Q: A phenylalanine near the target's C-terminus sits cupped in hydrophobic side chains from a 63-residue minibinder. The target is the Trp operon repressor homolog from Xylella fastidiosa.

Target sequence: MSREQAFEMLIKILCKTDSTDDMKLILECILTRSEMEDLIDRIRIYNELLNTNNSQREVASKLGVSITKITRGAANLQDNNIKDFLRKKISY

Starting binder: MSRELRELKVVLFILLALDDAPDPEVRRAIQRAIDAFERGASDEDLERALRALLRATYRARSN

Structure prediction before any mutation:
């Protein structure tokens, strides 16, 4: 199986999943512990950037993550429509 | 597919793609997935947008 075939299989699995329970099981199977923790950190960063008035340095201190991760997160959220959508969904 | 699962897939796929959002193709694919979700697109049309999003992310990381 080529890398492209494996990627297409991954897309199919994720898109055809019919329940949140199955989605959880799939994520737990395909992500390492480190990858899961990185995704969790990313969600926490986006919540701070979208839903608080904290400066980037305050966010870095509060979460214990590098300022580089915070700056990258802010750059990823420059598009206002993407930002507005995620603010509605990532709510504390 | 329930509304809750549709929303979860859109949010998850965006989160997986967001580090590549500086790439214009990835950014456009995110926007198309949001638009499909918010207009209540069919499961088929939403799935097509989500597949395109993951493909754009894969291409961005391969370059």
């Amino acid at each position: 199986m080529s890398r492209e075939q494996a990627f297409e299989m991954l897309i199919k699995i994720l898109c055809k999943t019919d329940s949140t329970d199955d989605m959880k099981l799939i994520l737990e199977c395909i992500l390492t512990r480190s990858e899961m923790e990185d995704l969790i950190d990313r969600i926490r960063i986006y919540n701070e950037l979208l839903n608080t008035n904290n400066s980037q340095r305050e966010v870095a201190s509060k979460l214990g993550v590098s300022i580089t991760k915070i700056t990258r997160g802010a750059a990823n959220l420059q598009d206002n429509n993407i930002k507005d959508f995620l603010r509605k969904k990532i709510s504390y | 597919m329930s509304r809750e699962l549709r929303e979860l897939k859109v949010v998850l796929f965006i989160l997986l793609a967001l580090d590549d959002a500086p790439d214009p193709e990835v950014r456009r694919a995110i926007q198309r997935a949001i638009d499909a979700f918010e207009r209540g697109a069919s499961d088929e049309d939403l799935e097509r947008a989500l597949r395109a999003l993951l493909r754009a992310t894969y291409r961005a990381r391969s370059n």

How are the binder's variants judged?

A: All structures and effects of substitutions are computed predictions, not measurements. Each variant is built on and compared with the template, the best design so far.

Q: If we change arginine 51 to glutamate, does the binder hold on any differently?

A: Not really; the predicted hold is the same, so the template stays. On binder helix 3, Glu51 still touches target Ile11 and removes a positive charge from beside target Lys16. However, binder Glu47 loses its packing against target Cys15 and Lys16, which may offset that relief.

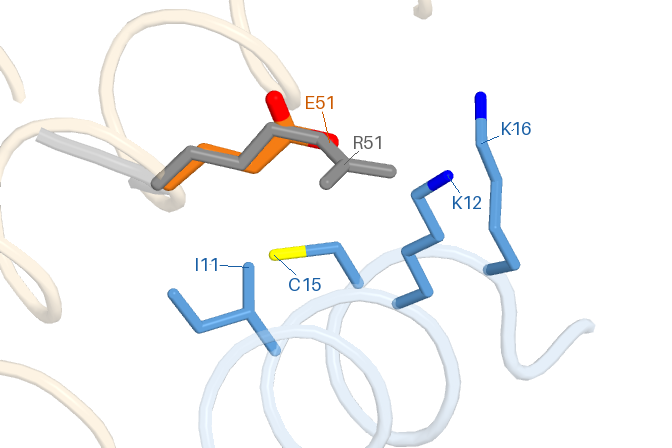
Arginine 51 to glutamate, with the old side chain gray, the new one orange, and target Ile11, Lys12, Cys15 and Lys16 blue. Dashes in these pictures mark polar contacts in a single prediction; the text follows the consensus of the predictions, so the two can differ.

Q: I only have budget for improved binding. Does leucine 18 to methionine, with aspartate 19 to tryptophan and glutamate 38 to aspartate, qualify?

A: It doesn't; predicted binding goes down. On binder helix 1, Met18 keeps target Tyr46 and adds Ile82, while Trp19 trades a salt bridge with target Arg42 for packing against target Glu35, Asp38 and Leu39. Binder position 38 stays peripheral. A bulky ring may suit that charged patch poorly, but its effect isn't isolated.

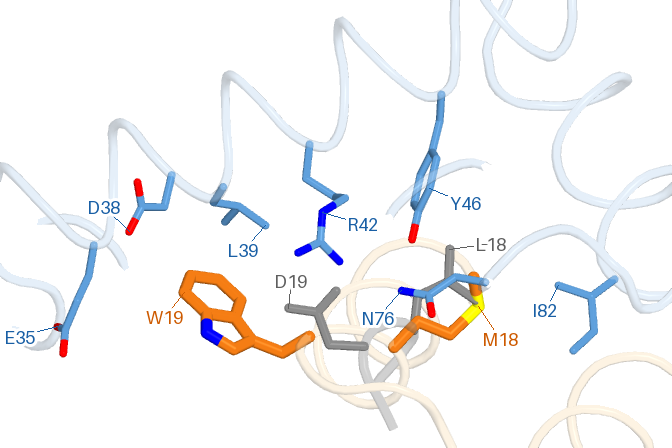
Leucine 18 to methionine and aspartate 19 to tryptophan, near target Glu35, Asp38, Arg42 and Tyr46.

Q: Would leucine 5 to methionine, leucine 8 to alanine and glutamate 47 to aspartate be affinity-maturing?

A: No, predicted affinity stays flat. Binder Met5 covers target Asp18, Ser19 and Thr20 as leucine does. The shorter Ala8 lets go of target Thr20, and Asp47 lacks the salt bridge to target Lys16, suggesting neither contact is essential.

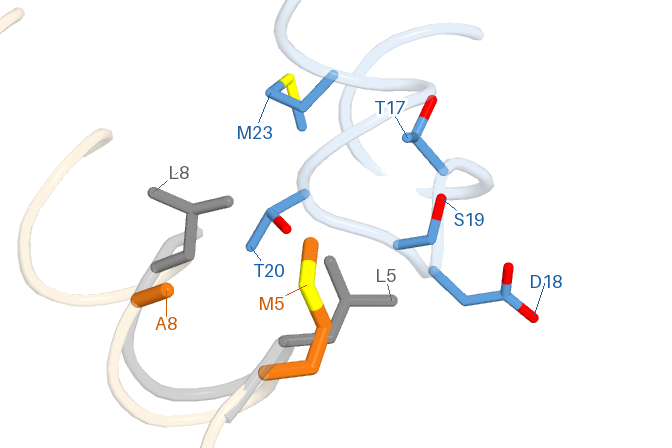
Leucine 5 to methionine and leucine 8 to alanine, near target Asp18, Ser19 and Thr20.

Q: Would serine 42 to proline be a gain or a loss?

A: Neither one, by prediction. This binder loop position has no lasting contact with the target as either residue.

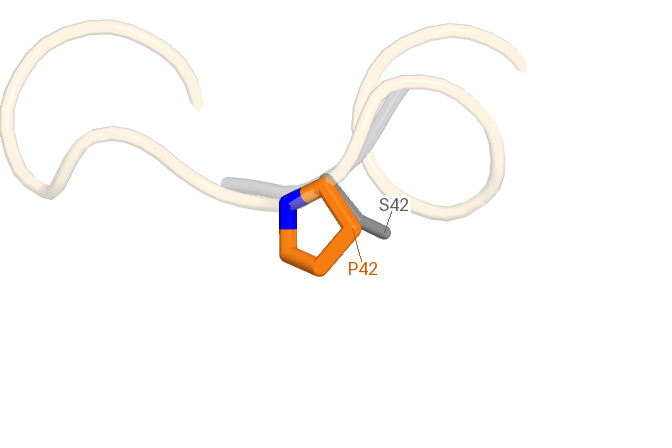
Serine 42 to proline, with no target residue near enough to draw.

Q: With leucine 12 to isoleucine, phenylalanine 13 to tyrosine and glutamate 47 to lysine, does the hold change?

A: Not really; it is modelled as about the same. Binder Ile12 preserves the hydrophobic contact with target Met23 and Leu27, and Tyr13 keeps target Leu14 but leaves Cys15. Lys47 gives up the salt bridge to target Lys16, so even a charge reversal seems tolerable there.

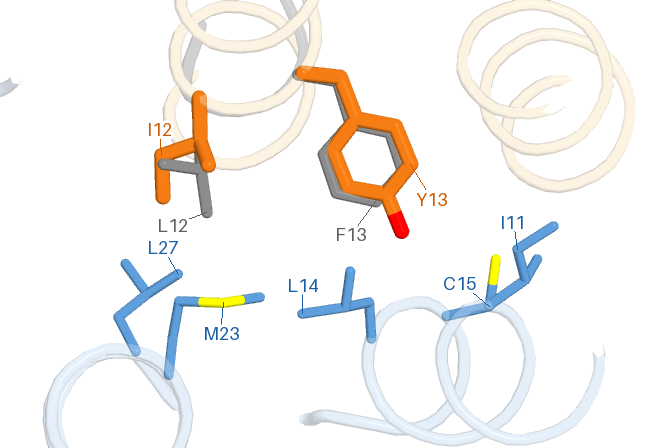
Phenylalanine 13 to tyrosine and leucine 12 to isoleucine, near target Leu14, Cys15, Met23 and Leu27.

Q: Does glutamate 47 to valine plus tyrosine 58 to leucine qualify for my budget?

A: It doesn't; predicted binding falls sharply. Binder Val47 still touches target Cys15, and Leu58 still meets target Phe7. The bridge to target Lys16 goes, but other variants lose it harmlessly. Leucine may replace the aromatic ring poorly, though the contacts don't explain so large a drop.

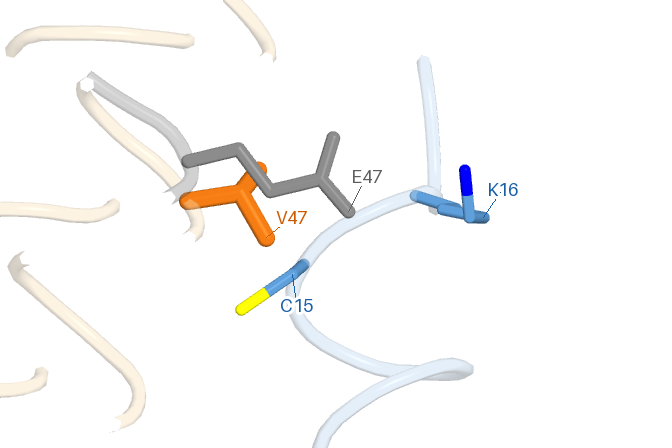
Glutamate 47 to valine, beside target Cys15 and Lys16.

Q: Would glutamate 47 to threonine alone mature affinity?

A: No, computed affinity stays flat. Binder Thr47 rests against target Cys15 without reaching Lys16, cleaner evidence that this salt bridge is dispensable.

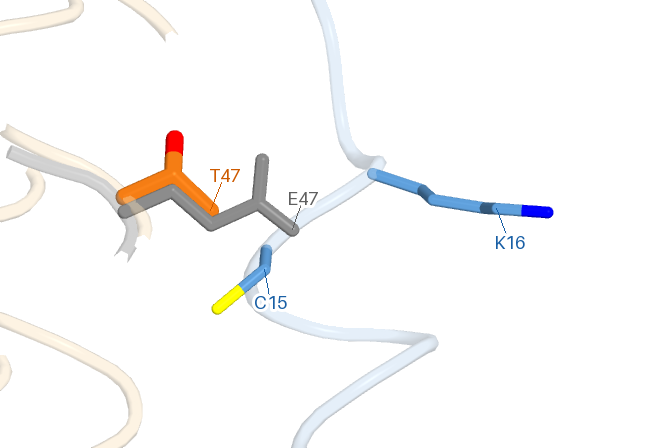
Glutamate 47 to threonine, beside target Cys15 and Lys16.

Q: Is leucine 5 to glutamine, with glutamine 31 to tyrosine and arginine 55 to tyrosine, a gain or a loss?

A: Neither is predicted. Binder Gln5 exchanges its packing for a hydrogen bond to the backbone of target Asp18. On helix 2, Tyr31 hydrogen-bonds to target Asp79 instead of Asn81. Binder Tyr55 replaces a salt bridge to target Glu8 with a hydrogen bond and lies against target Phe7 and Ile11. These trades may cancel.

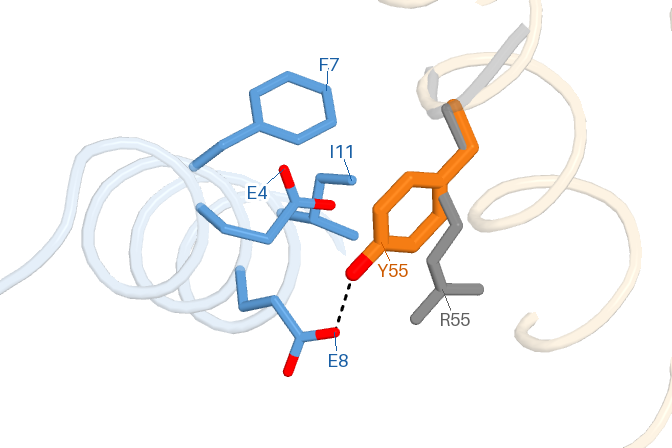
Arginine 55 to tyrosine, near target Phe7, Glu8 and Ile11.

Q: If we swap isoleucine 14 to leucine and glutamate 47 to phenylalanine, is the hold any different?

A: Yes, the binder is predicted to lose hold. Its Leu14 keeps target Phe85, that cupped phenylalanine, but loses Leu86, while its Phe47 keeps target Cys15 but loses Lys16. Both losses also occur without penalty, so side-chain shape may be the problem, at either position.

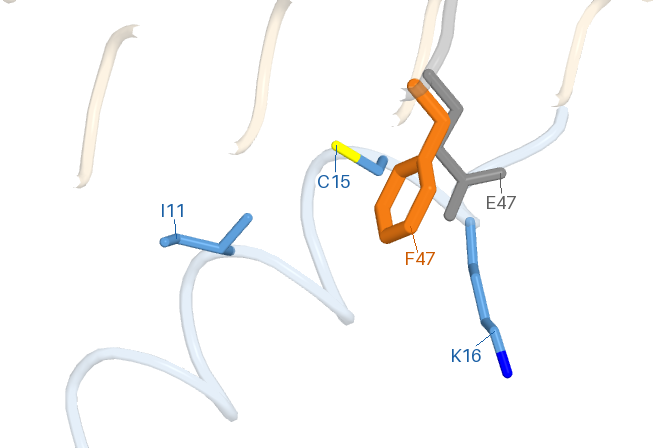
Glutamate 47 to phenylalanine, near target Ile11, Cys15 and Lys16.

Q: Does proline 22 to glycine, with arginine 51 to glutamate and tyrosine 58 to arginine, earn a place in the budget?

A: It doesn't; expected binding is flat. Binder loop position 22 stays off the target, and Glu51 keeps target Ile11. Binder Arg58 retains target Phe7 and forms a salt bridge to Glu4, but also approaches the target's like-charged Arg3.

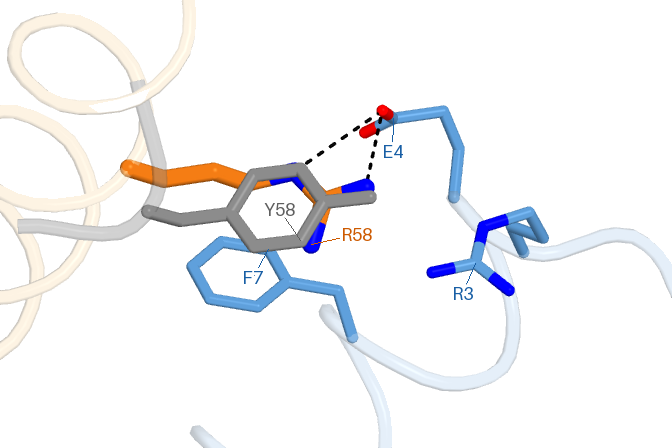
Tyrosine 58 to arginine, near target Arg3, Glu4 and Phe7.

Q: Would phenylalanine 13 to alanine, arginine 27 to valine and arginine 55 to alanine count as affinity-maturing?

A: No, they erode predicted affinity. Each shortens a binder side chain: position 13 leaves target Leu14 and Cys15, position 27 now only grazes target Asp79, and position 55 loses its salt bridge to target Glu8. Any of these could contribute.

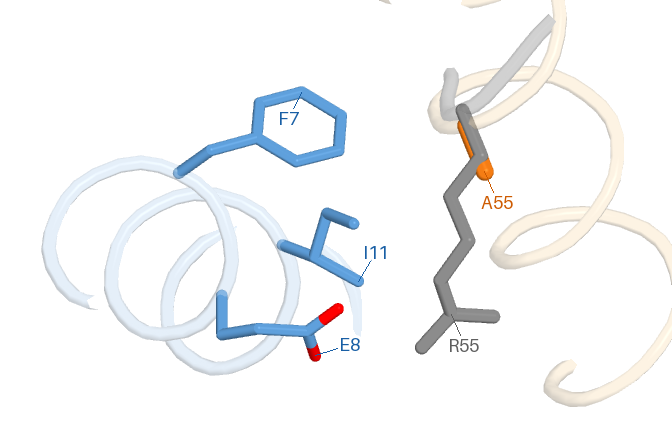
Arginine 55 to alanine, near target Phe7, Glu8 and Ile11.

Q: Gain or loss for leucine 5 to glutamine with isoleucine 14 to phenylalanine?

A: A large predicted loss. The binder can't be placed reliably, so its new contacts are unknown. In the template, binder Ile14 fits against target Phe85 and Leu86. Since Gln5 appears in a neutral variant, crowding by the larger ring is the likelier cause, though unproven.

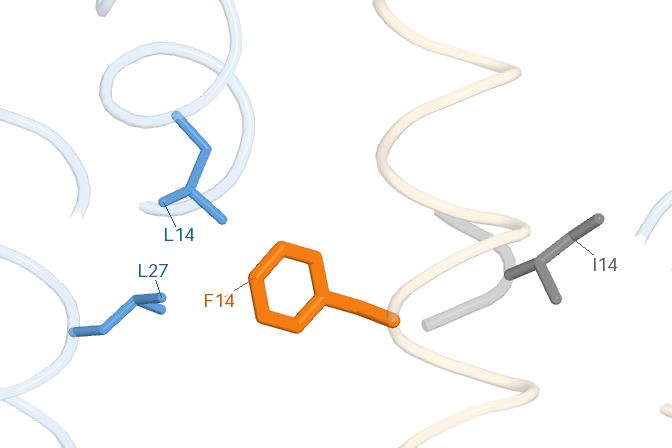
Isoleucine 14 to phenylalanine, with the old binder overlaid on the new pose and target Leu14 and Leu27 drawn.

Q: Do leucine 5 to methionine, glutamate 47 to threonine and serine 62 to asparagine alter the hold?

A: Yes, this variant is predicted to hold on better, and it replaces the starting design as the template. Binder Met5 touches target Asp18 and Ser19 but not Thr20, Thr47 keeps only target Cys15, and Asn62 brushes target Arg3, where serine has no steady contact. Met5 and Thr47 each appear in neutral variants, so Asn62 or the combination may matter; the contacts offer little explanation.

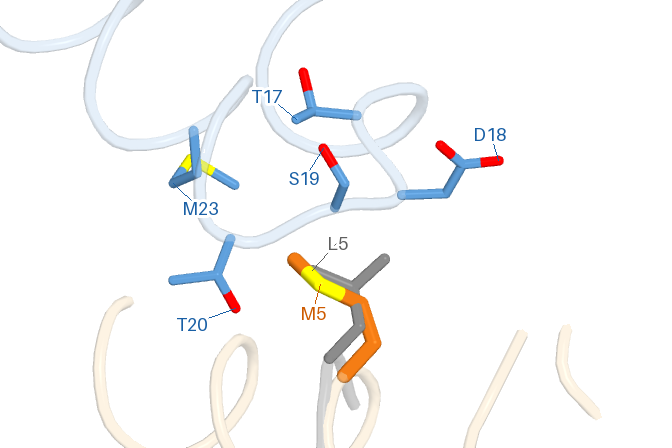
Leucine 5 to methionine, near target Asp18, Ser19 and Thr20.

Q: On this template, does tyrosine 58 to arginine qualify for my budget?

A: It doesn't; predicted binding is flat, and the template stays. Both side chains lie against target Glu4 and Phe7. Arginine adds a salt bridge to that glutamate, perhaps offset by repulsion from target Arg3.

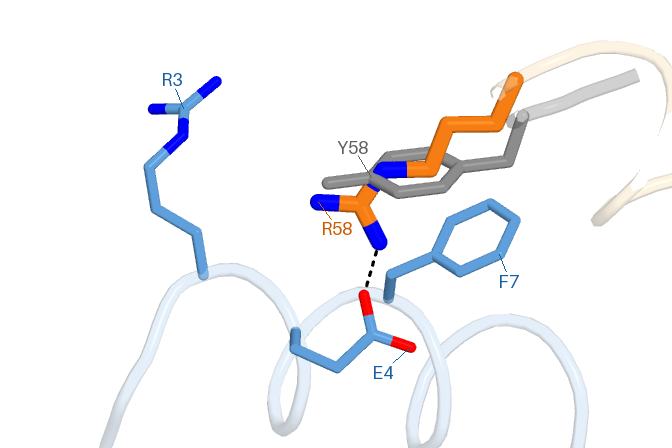
Tyrosine 58 to arginine, beside target Arg3, Glu4 and Phe7.

Q: Would glutamine 31 to histidine together with tyrosine 58 to arginine mature affinity?

A: Yes, predicted affinity rises slightly, and both join the template. Binder His31 still touches target Asn81 but moves its hydrogen bond to Asp79, while Arg58 pairs with target Glu4. Arg58 alone is neutral, which points to His31 or the pairing. Tyrosine also bonds to target Asp79 in a neutral variant, so that bond may not suffice.

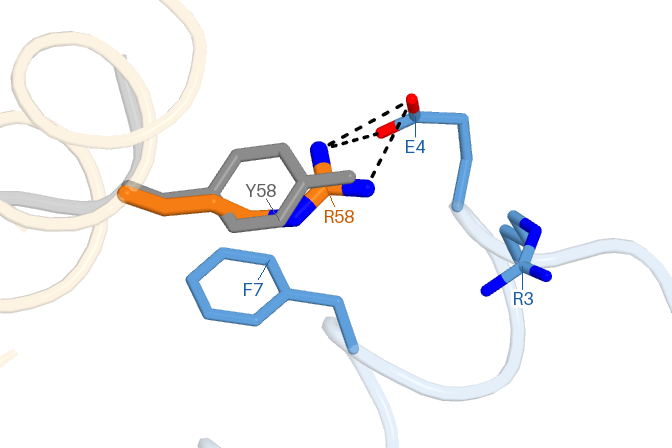
Tyrosine 58 to arginine, with target Arg3, Glu4 and Phe7.

Q: Would alanine 21 to valine, aspartate 35 to arginine and arginine 51 to glutamate be a gain or a loss?

A: A slight predicted gain, and all enter the template. Val21, in a binder loop, skims target Ala75 as well as Asn76, and position 35 stays off the interface. Binder Glu51 keeps target Ile11 but drops Cys15. These small shifts reveal no clear cause.

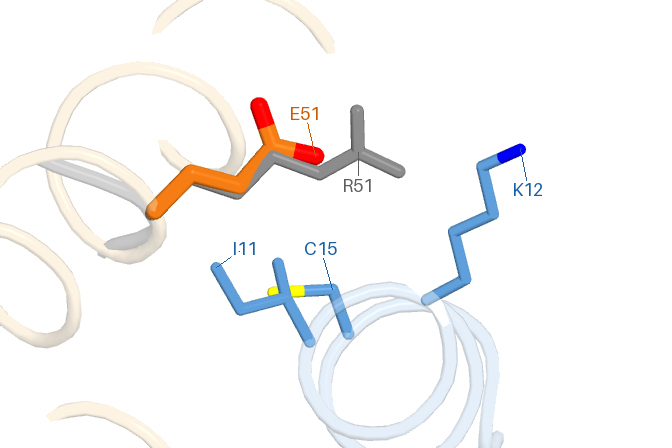
Arginine 51 to glutamate, near target Ile11, Lys12 and Cys15.

Q: If we change methionine 1 to isoleucine, lysine 9 to asparagine and valine 10 to methionine, does the hold differ?

A: Yes, the modelled hold is far weaker, so the template stays. Binder Lys9 hydrogen-bonds to the backbone of target Cys15 and Thr17 and lies along Met23; the shorter Asn9 keeps only the Thr17 bond. Binder Ile1 settles onto target Asp18, and Met10 still meets target Phe85. Losing lysine's reach is a plausible cause, as is extra bulk at position 10.

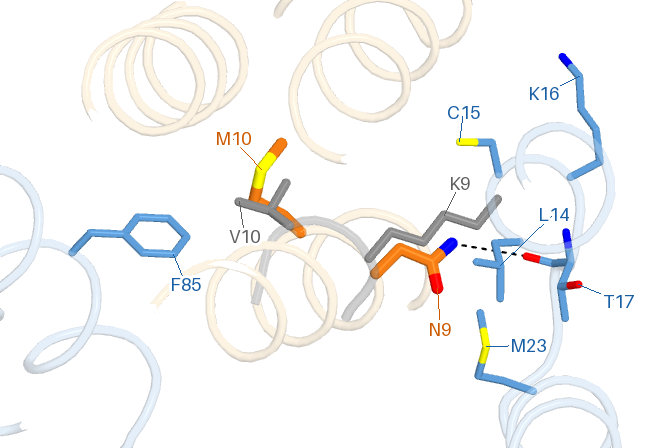
Lysine 9 to asparagine and valine 10 to methionine, near target Cys15, Thr17, Met23 and Phe85.

Q: Does aspartate 19 to alanine qualify for the budget?

A: It qualifies; predicted binding goes up, making this the template. Binder Asp19 forms a salt bridge with target Arg42, whereas Ala19 only grazes Arg42 and Arg72. Stripping water from a carboxylate can cost more than a salt bridge repays, so a small, neutral, helix-favoring residue may fit better.

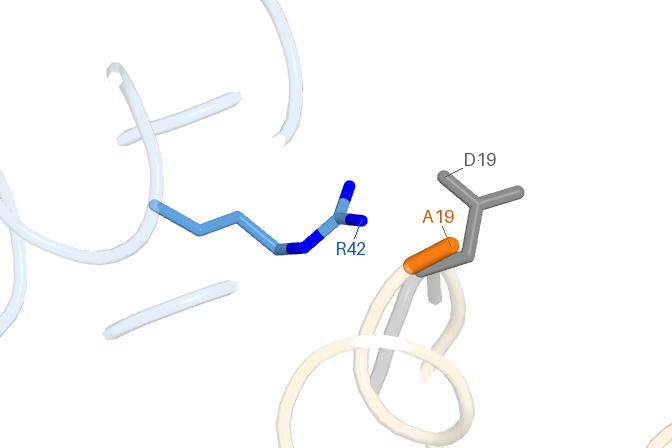
Aspartate 19 to alanine, beside target Arg42.

Q: Which design comes out best overall?

A: That Ala19 variant, which has a confidently modelled interface and is predicted to bind far better than the start. It also carries Met5, Val21, His31, Arg35, Thr47, Glu51, Arg58 and Asn62.

Final binder: MSREMRELKVVLFILLALADVPDPEVRRAIHRAIRAFERGASDEDLTRALEALLRATRRARNN

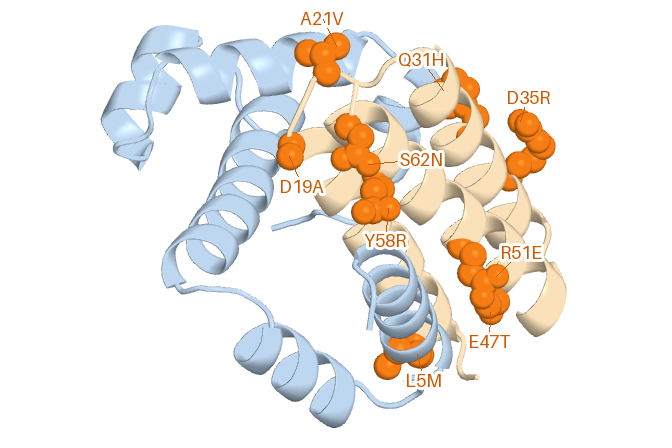
The final complex, with the target pale blue, the binder pale orange, and side chains that differ from the start as orange spheres.

Q: What does this target want from a binder?

A: The predictions favor a hydrophobic core. Binder Val10, Val11, Ile14, Ile34 and Phe37 surround target Phe85. Binder Leu12 meets target Met23 and Leu27, an aromatic residue at binder position 13 covers target Leu14, and binder Leu15 and Leu18 lie against target Tyr46.

Around that core, the favored design has Lys9 reaching the target backbone, Arg27 and His31 engaging target Asp79, and Arg55 and Arg58 pairing with target Glu8 and Glu4 while touching Phe7. Salt bridges don't always pay: threonine serves at binder position 47, and alanine is preferred to aspartate at 19.

The predictions discourage replacing binder Ile14, shortening Lys9, trimming Phe13, Arg27 and Arg55 together, or placing tryptophan at 19 or leucine at 58. Each warning comes from combined substitutions, so blame on any one residue remains an inference.